The target is an ESX-1 secretion-associated protein from Actinomycetes.

Target sequence: MSLTLTDQDKSTLRTAAYGAVSLLAAATDSPHRVATQGSIALASATGPIGHVLAAKSGDINLYGKTVAELADQVLPALTASVALLGPDADDFRTTIQVAIEAATQGQDSPVLAEMSRKITAALS

Starting minibinder sequence: SDELQAFIRQQLGIMRVAARVLGRPTPRQLRRYAERALRNYDRWAREGLTEREVARELDRILREVLQ

All structures and binding effects described here are computed predictions, and none has been measured.

## Mutant 1: I14V/R20F/L22N

All three swaps lie in the binder's first helix. Ile14 sits against target Tyr18, Val21, Ser22 and Ala35, Arg20 hydrogen-bonds to the backbone of target Leu62 and Gly64, and Leu22 touches target Ala26 and Pro31.

Relative to the incumbent (the best design so far, here the starting one), these swaps make a much poorer predicted binder. No reliable pose emerges. Valine is shorter and phenylalanine cannot donate arginine's hydrogen bonds, but the effects cannot be separated.

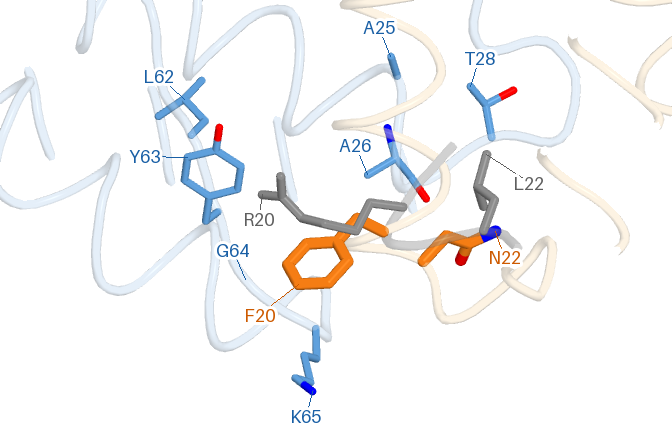
R20F and L22N near target Ala26, Leu62 and Gly64, with old side chains gray, new ones orange and target residues blue. Throughout, dashed lines are the polar contacts of just the one model drawn; some don't hold up in repeat predictions, and the text doesn't count them.

## Mutant 2: R24F/A55S

The binder's loop residue Arg24 forms a salt bridge with target Asp29. Ala55, in its third helix, grazes target His32, Thr36 and Ile40.

For this mutant, predicted affinity falls steeply, and its placement is uncertain. Phenylalanine cannot pair with a carboxylate, so losing the bridge is a plausible cause, although A55S may contribute.

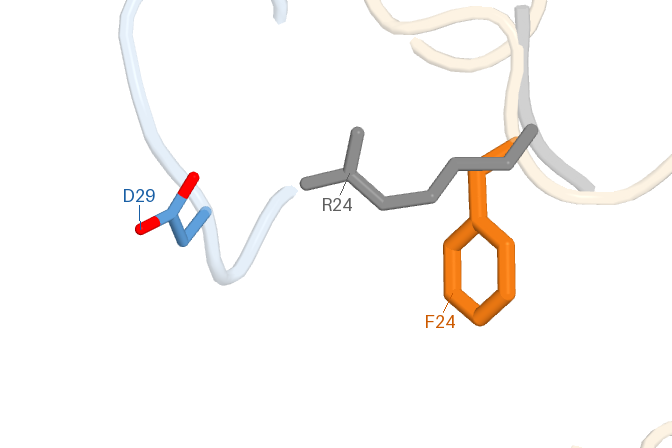
R24F beside target Asp29, laid onto the earlier design's pose.

## Mutant 3: M15L/A18G

In the first helix, binder Met15 lies against target Pro31, His32 and Ala35, and binder Ala18 meets target Ala25 and Ala26.

The predicted verdict is strongly detrimental, with no dependable complex. Glycine removes a contacting methyl group and tends to loosen helices, while leucine lacks methionine's reach. Either could matter.

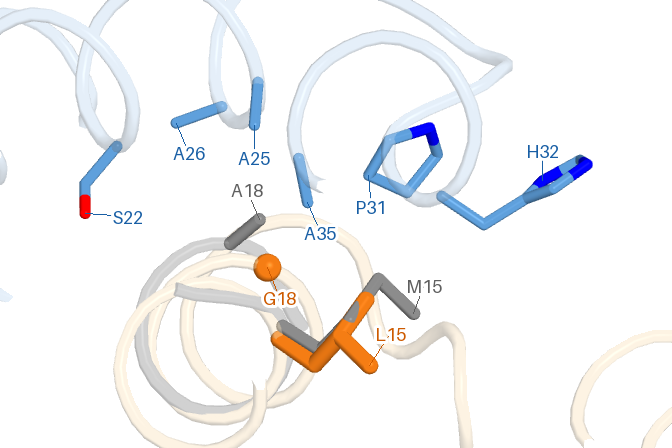
M15L and A18G with target Ala25, Ala26, Pro31, His32 and Ala35.

## Mutant 4: M15F/L22I

Consider M15F/L22I. Binder Met15 and Leu22 share target Pro31, with the first also touching His32 and Ala35 and the second Ala26.

Predicted affinity is greatly lowered, and the binding mode is unresolved. Both replacements are hydrophobic, which suggests that shape matters here: a rigid ring or a branch near the backbone may fit badly.

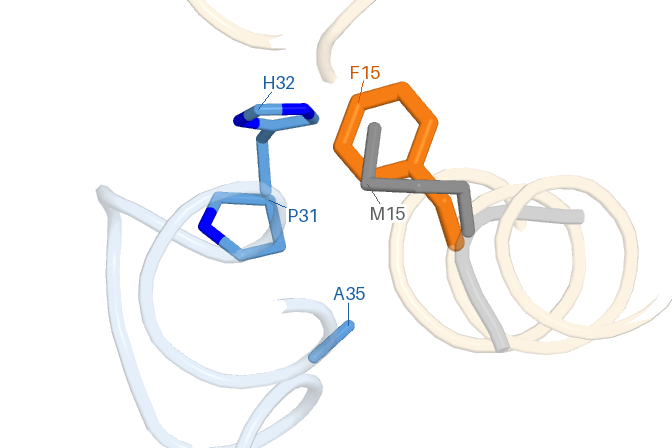
M15F with target Pro31, His32 and Ala35.

## Mutant 5: M15L/L22A

The same two binder residues, which lie around target Pro31, now become leucine and alanine.

Carrying these swaps, the binder is predicted to be far weaker than the incumbent. Leu15 keeps target Pro31 and Ala35 but misses His32, and Ala22 reaches only target Ala26. Binder Gln11 also loses its hydrogen bond to target His32. New contacts appear, including binder Val21 with target Val67, but apparently do not offset the thinner packing.

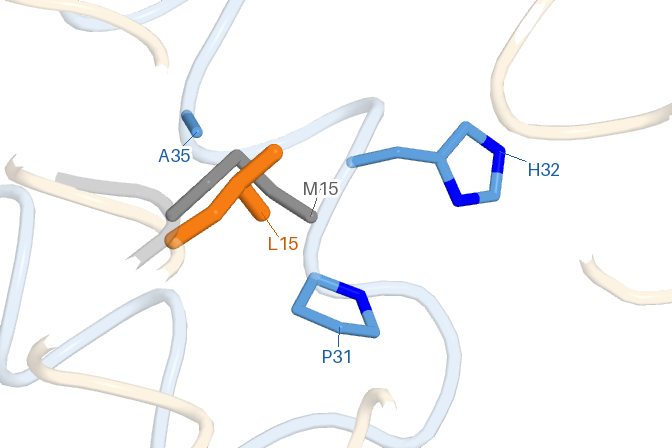
M15L with target Pro31, His32 and Ala35.

## Mutant 6: Q10I/A18M/L62P

Binder Gln10 rests on target Tyr18, Ala18 on target Ala25 and Ala26, and third-helix Leu62 on target His32.

The prediction is a large loss in affinity, without a credible pose. Proline disrupts helices and methionine may crowd the alanine's space, so there is more than one likely cause.

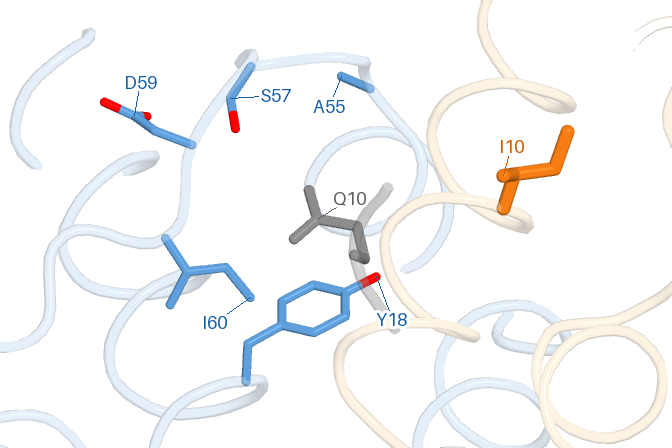
Q10I near target Tyr18 and Ser57, laid onto the earlier design's pose.

## Mutant 7: Q11H/M15A/E51A

Binder Gln11 hydrogen-bonds to target His32 and Thr36 and touches Ala35. Met15 covers target Pro31, His32 and Ala35, while Glu51, in the third helix, skims target Ile40 and Ala43.

These swaps make a much poorer predicted binder, one that cannot be placed with confidence. Alanine removes most of the methionine side chain, perhaps leaving a gap, though the other swaps may share responsibility.

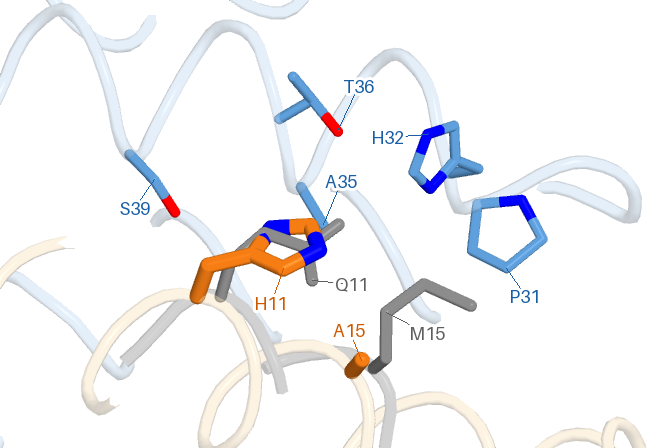
Q11H and M15A with target Pro31, His32, Ala35 and Thr36.

## Mutant 8: Q5L/I14L

Binder Gln5 has no lasting contact with the target. Ile14 nestles among target Tyr18, Val21, Ser22 and Ala35.

Predicted affinity falls sharply. Leu5 still makes no steady contact, and Leu14 retains only target Tyr18. Binder Gln11 gains a hydrogen bond to target Ser39 but loses the one to His32. I14L is the likelier cause: leucine matches isoleucine in size, yet its different branching seems to suit this site poorly.

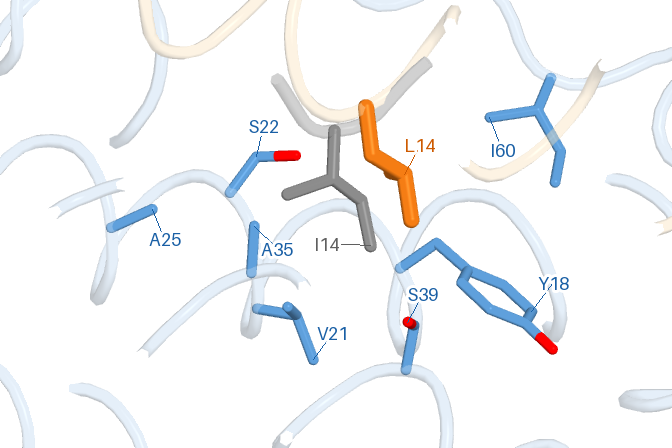
I14L among target Tyr18, Val21, Ser22 and Ala35.

## Mutant 9: F7M/R20F/L58Y

Binder Phe7 lies on target Ser39 and Ile40, Arg20 bonds to the backbone of target Leu62 and Gly64, and Leu58 brushes target His32.

The computed verdict is heavily detrimental, and no clear pose results. A ring at position 20 may be awkward beside this target loop, but R20F is again accompanied by other swaps.

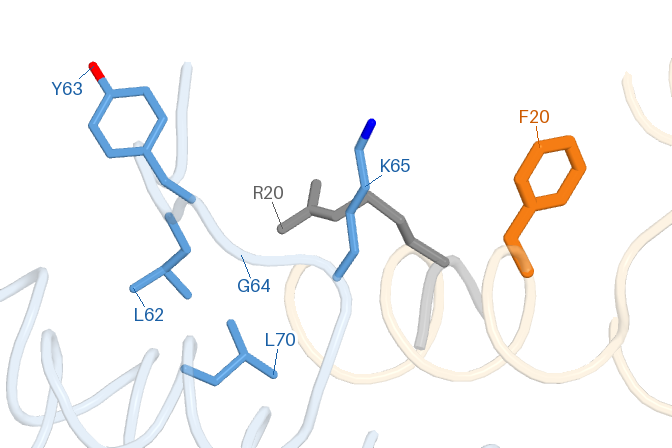
R20F by target Leu62, Tyr63 and Gly64, laid onto the earlier design's pose.

## Mutant 10: F7Y/V21A/D59E

Consider F7Y/V21A/D59E. Binder Phe7 contacts target Ser39 and Ile40, Val21 fits among target Ala26, Lys65, Thr66 and Leu70, and Asp59 touches target His32.

Modelled affinity is drastically lowered, leaving the complex poorly defined. Alanine may underfill the valine's site, and the other swaps add bulk at existing contacts.

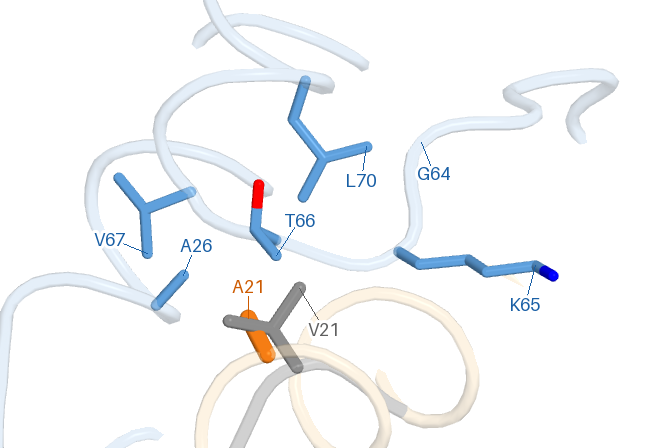
V21A among target Ala26, Lys65, Thr66 and Leu70.

## Mutant 11: V17I/D59F

Binder Val17 meets target Ser22, Leu62 and Leu70, and Asp59 adjoins target His32.

With these swaps, the binder is expected to be much weaker than the incumbent. Both side chains grow, so crowding is possible, but without a trustworthy pose the contacts offer no explanation.

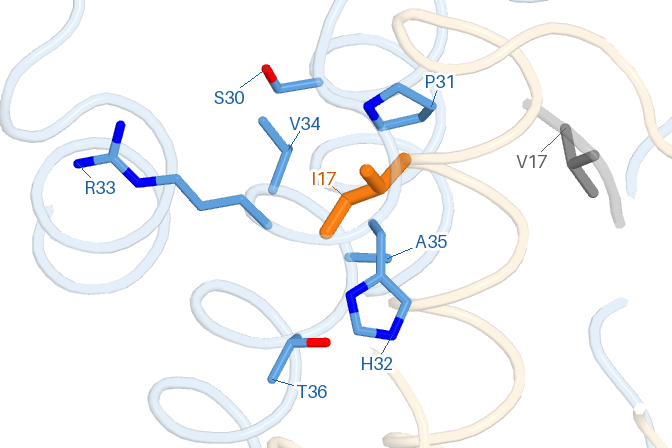
V17I laid onto the earlier design's pose, with target Ser30 through Thr36 drawn.

## Mutant 12: Q11N/Y33F/D59E

Binder Gln11, second-helix Tyr33 and Asp59 all contact target His32, the first two through hydrogen bonds.

A large loss in affinity is predicted, with no settled binding mode. Asparagine shortens one hydrogen-bonding side chain and phenylalanine lacks the other's hydroxyl. Disturbing several neighbours of the histidine at once may be too much.

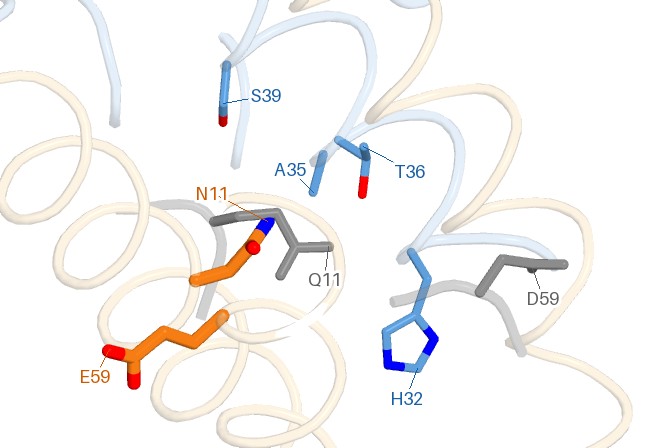
Q11N and D59E near target His32 and Thr36.

## Mutant 13: Q11F/L22Q

Binder Gln11 hydrogen-bonds to target His32 and Thr36 and touches Ala35. Leu22 makes nonpolar contact with target Ala26 and Pro31.

Q11F/L22Q makes a better predicted binder and becomes the incumbent. Phe11 lies against target His32, Ala35 and Thr36, while Gln22 hydrogen-bonds to the backbone of target Ala25, Ala26 and Thr28. The backbone at binder Ala55 and Asp59 now bonds to target His32, which binder Tyr33 releases.

Position 11 seems to accept nonpolar packing in place of hydrogen bonds. Glutamine at 22 may reach backbone groups that the shorter asparagine cannot and that alanine and isoleucine have no side-chain means to bond with. Neither swap is tested alone.

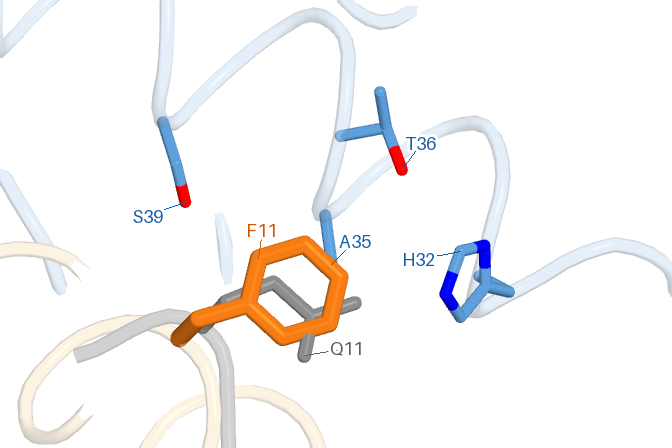
Q11F with target His32, Ala35 and Thr36.

## Mutant 14: Q10R/V21I/E51L

In the new incumbent, Gln10 touches target Tyr18 and bonds to the backbone of target Ser57. Val21 sits among target Ala26, Lys65, Thr66 and Leu70, and Glu51 grazes target Ile40.

Predicted affinity stays about level, so the swaps are not kept. Arg10 bonds to the backbone of target Ala55, Ser57 and Gly58 but approaches the like-charged target Arg14. Ile21 adds target Val67, and Leu51 makes only glancing contact. Binder Arg52 and Ala55 lose contacts, so gains and losses may cancel.

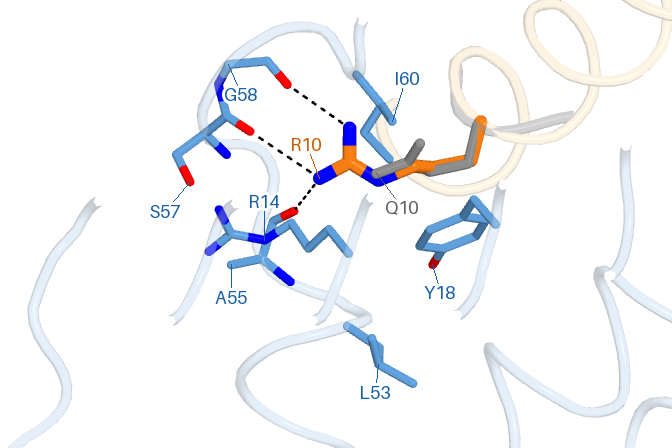
Q10R with target Arg14, Tyr18, Ala55, Ser57 and Gly58.

## Mutant 15: Q10I/M15D/A55E

Binder Gln10 engages target Tyr18 and Ser57, Met15 covers target Pro31, His32 and Ala35, and Ala55 sits by target His32 and Thr36.

The predicted verdict is severely detrimental, and the pose is unreliable. Isoleucine forfeits a hydrogen bond, while two carboxylates enter close-packed positions, where shedding water is probably costly.

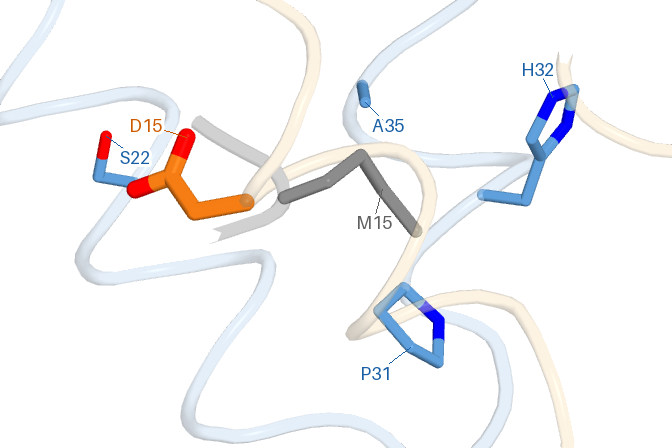
M15D near target Pro31, His32 and Ala35, laid onto the earlier design's pose.

## Mutant 16: Q5E/A18F

Consider Q5E/A18F. Binder Gln5 only brushes target Lys56, and Ala18 rests against target Ala25.

Expected affinity is lowered substantially, with no convincing complex. The ring probably needs more room than the site offers. Glycine, methionine and phenylalanine at 18 all occur in much weaker predicted binders, consistent with an alanine-sized space.

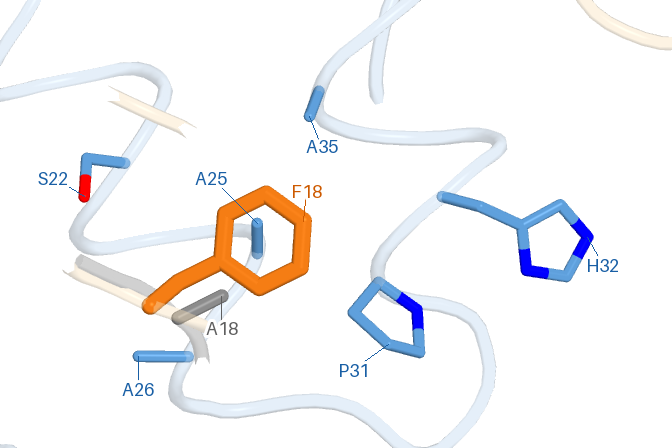
A18F near target Ala25, Ala26 and Pro31.

## Mutant 17: Q10R/F11L/E51L

Binder Gln10 contacts target Tyr18 and Ser57, Phe11 covers target His32, Ala35 and Thr36, and Glu51 skims target Ile40.

Carrying these swaps, the binder is predicted to be stronger, and it becomes the incumbent. Arg10 again bonds to the backbone of target Ala55, Ser57 and Gly58 despite nearby target Arg14. Leu11 keeps target Ala35 and Thr36, and Leu51 settles on target Ile40. Binder Tyr33 regains its hydrogen bond to target His32, and binder Ala18 its contact with target Ala26.

Mutant 14 shares Q10R/E51L, so the difference lies in having Leu11, keeping Val21, or both. The smaller leucine may leave the histidine more room.

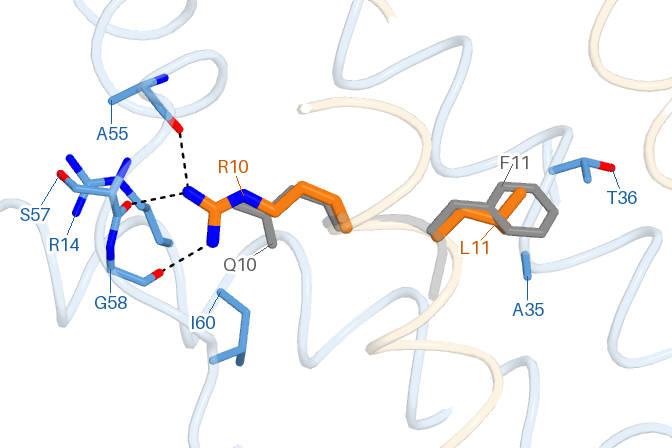
Q10R and F11L with target Arg14, Ala35, Thr36, Ala55, Ser57 and Gly58.

## Mutant 18: A6I/R20T/R52Y

Binder Ala6 touches target Lys56. Arg20 bonds to the backbone of target Leu62 and Gly64 and leans on Tyr63, while Arg52 grazes target Ile40.

The prediction is essentially no change in affinity, and the incumbent stays. Ile6 keeps target Lys56, Thr20 touches target Lys65, and Tyr52 rests on target Ile40. Binder Arg16 now bonds to the backbone of target Ile60 and Leu62, apparently substituting for Arg20. The R20F mutants therefore do not show that arginine is indispensable at 20.

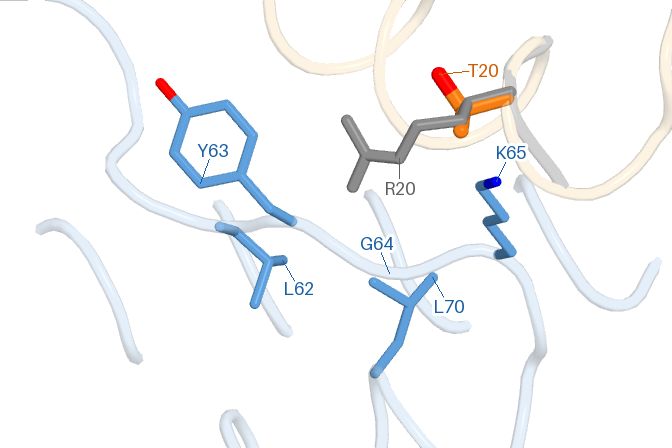
R20T beside target Leu62, Tyr63, Gly64 and Lys65.

## Mutant 19: E3D/L11Q/D59N

Binder Glu3 has no steady target contact, Leu11 lies on target Ala35 and Thr36, and Asp59 brushes target His32.

These swaps make a poorer predicted binder and are not kept. Asp3 remains unengaged, and Asn59 touches target His32. Gln11 bonds to that histidine and keeps target Ala35 but loses Thr36, while binder Ala18 and Leu51 lose target Ala26 and Ile40, respectively. This supports a nonpolar preference at 11 without isolating it.

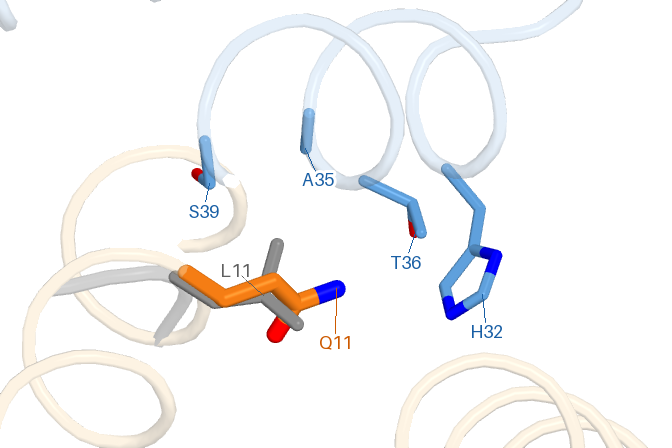
L11Q with target His32, Ala35 and Thr36.

## What the target wants

The best design is mutant 17, which differs from the start by Q10R/Q11L/L22Q/E51L. Its interface is modelled with confidence, and its predicted binding is far better than the starting design's.

Final sequence: SDELQAFIRRLLGIMRVAARVQGRPTPRQLRRYAERALRNYDRWAREGLTLREVARELDRILREVLQ

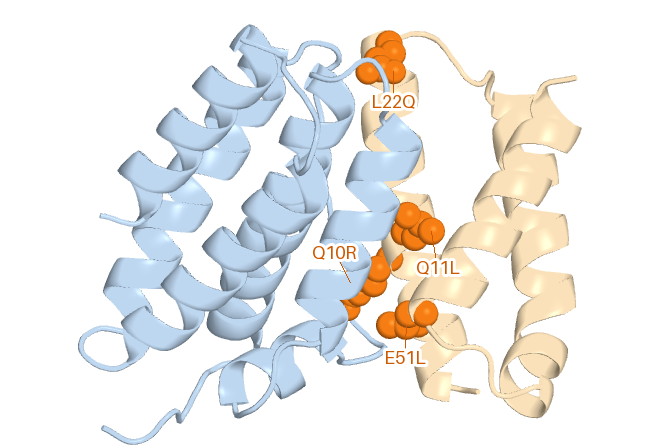
The final complex, with the target pale blue, the binder pale orange and side chains that differ from the start as orange spheres.

The predictions favor a closely fitted, nonpolar face on the binder's first helix: Phe7 on target Ser39 and Ile40, Leu11 on target Ala35 and Thr36, and Met15 on target His32 and Ala35. Along that face, they favor branched Ile14 against target Val21, Ser22 and Ala35, Val17 and Val21 toward target Leu70, and small Ala18 opposite target Ala25 and Ala26.

At the edges, they favor long polar side chains that reach the target's backbone: Arg10 to target Ala55, Ser57 and Gly58, Gln22 to target Ala25, Ala26 and Thr28, and an arginine at 20, or possibly 16, to the loop around target Leu62. From the other helices, binder Leu51 covers target Ile40, while binder Tyr33 and Leu62 flank target His32.

The predictions disfavor reshaping binder positions 14, 15 and 18, putting a ring at 20, adding acidic groups at packed sites and placing proline in a helix. Because every mutant combines swaps, each single-position preference remains an inference.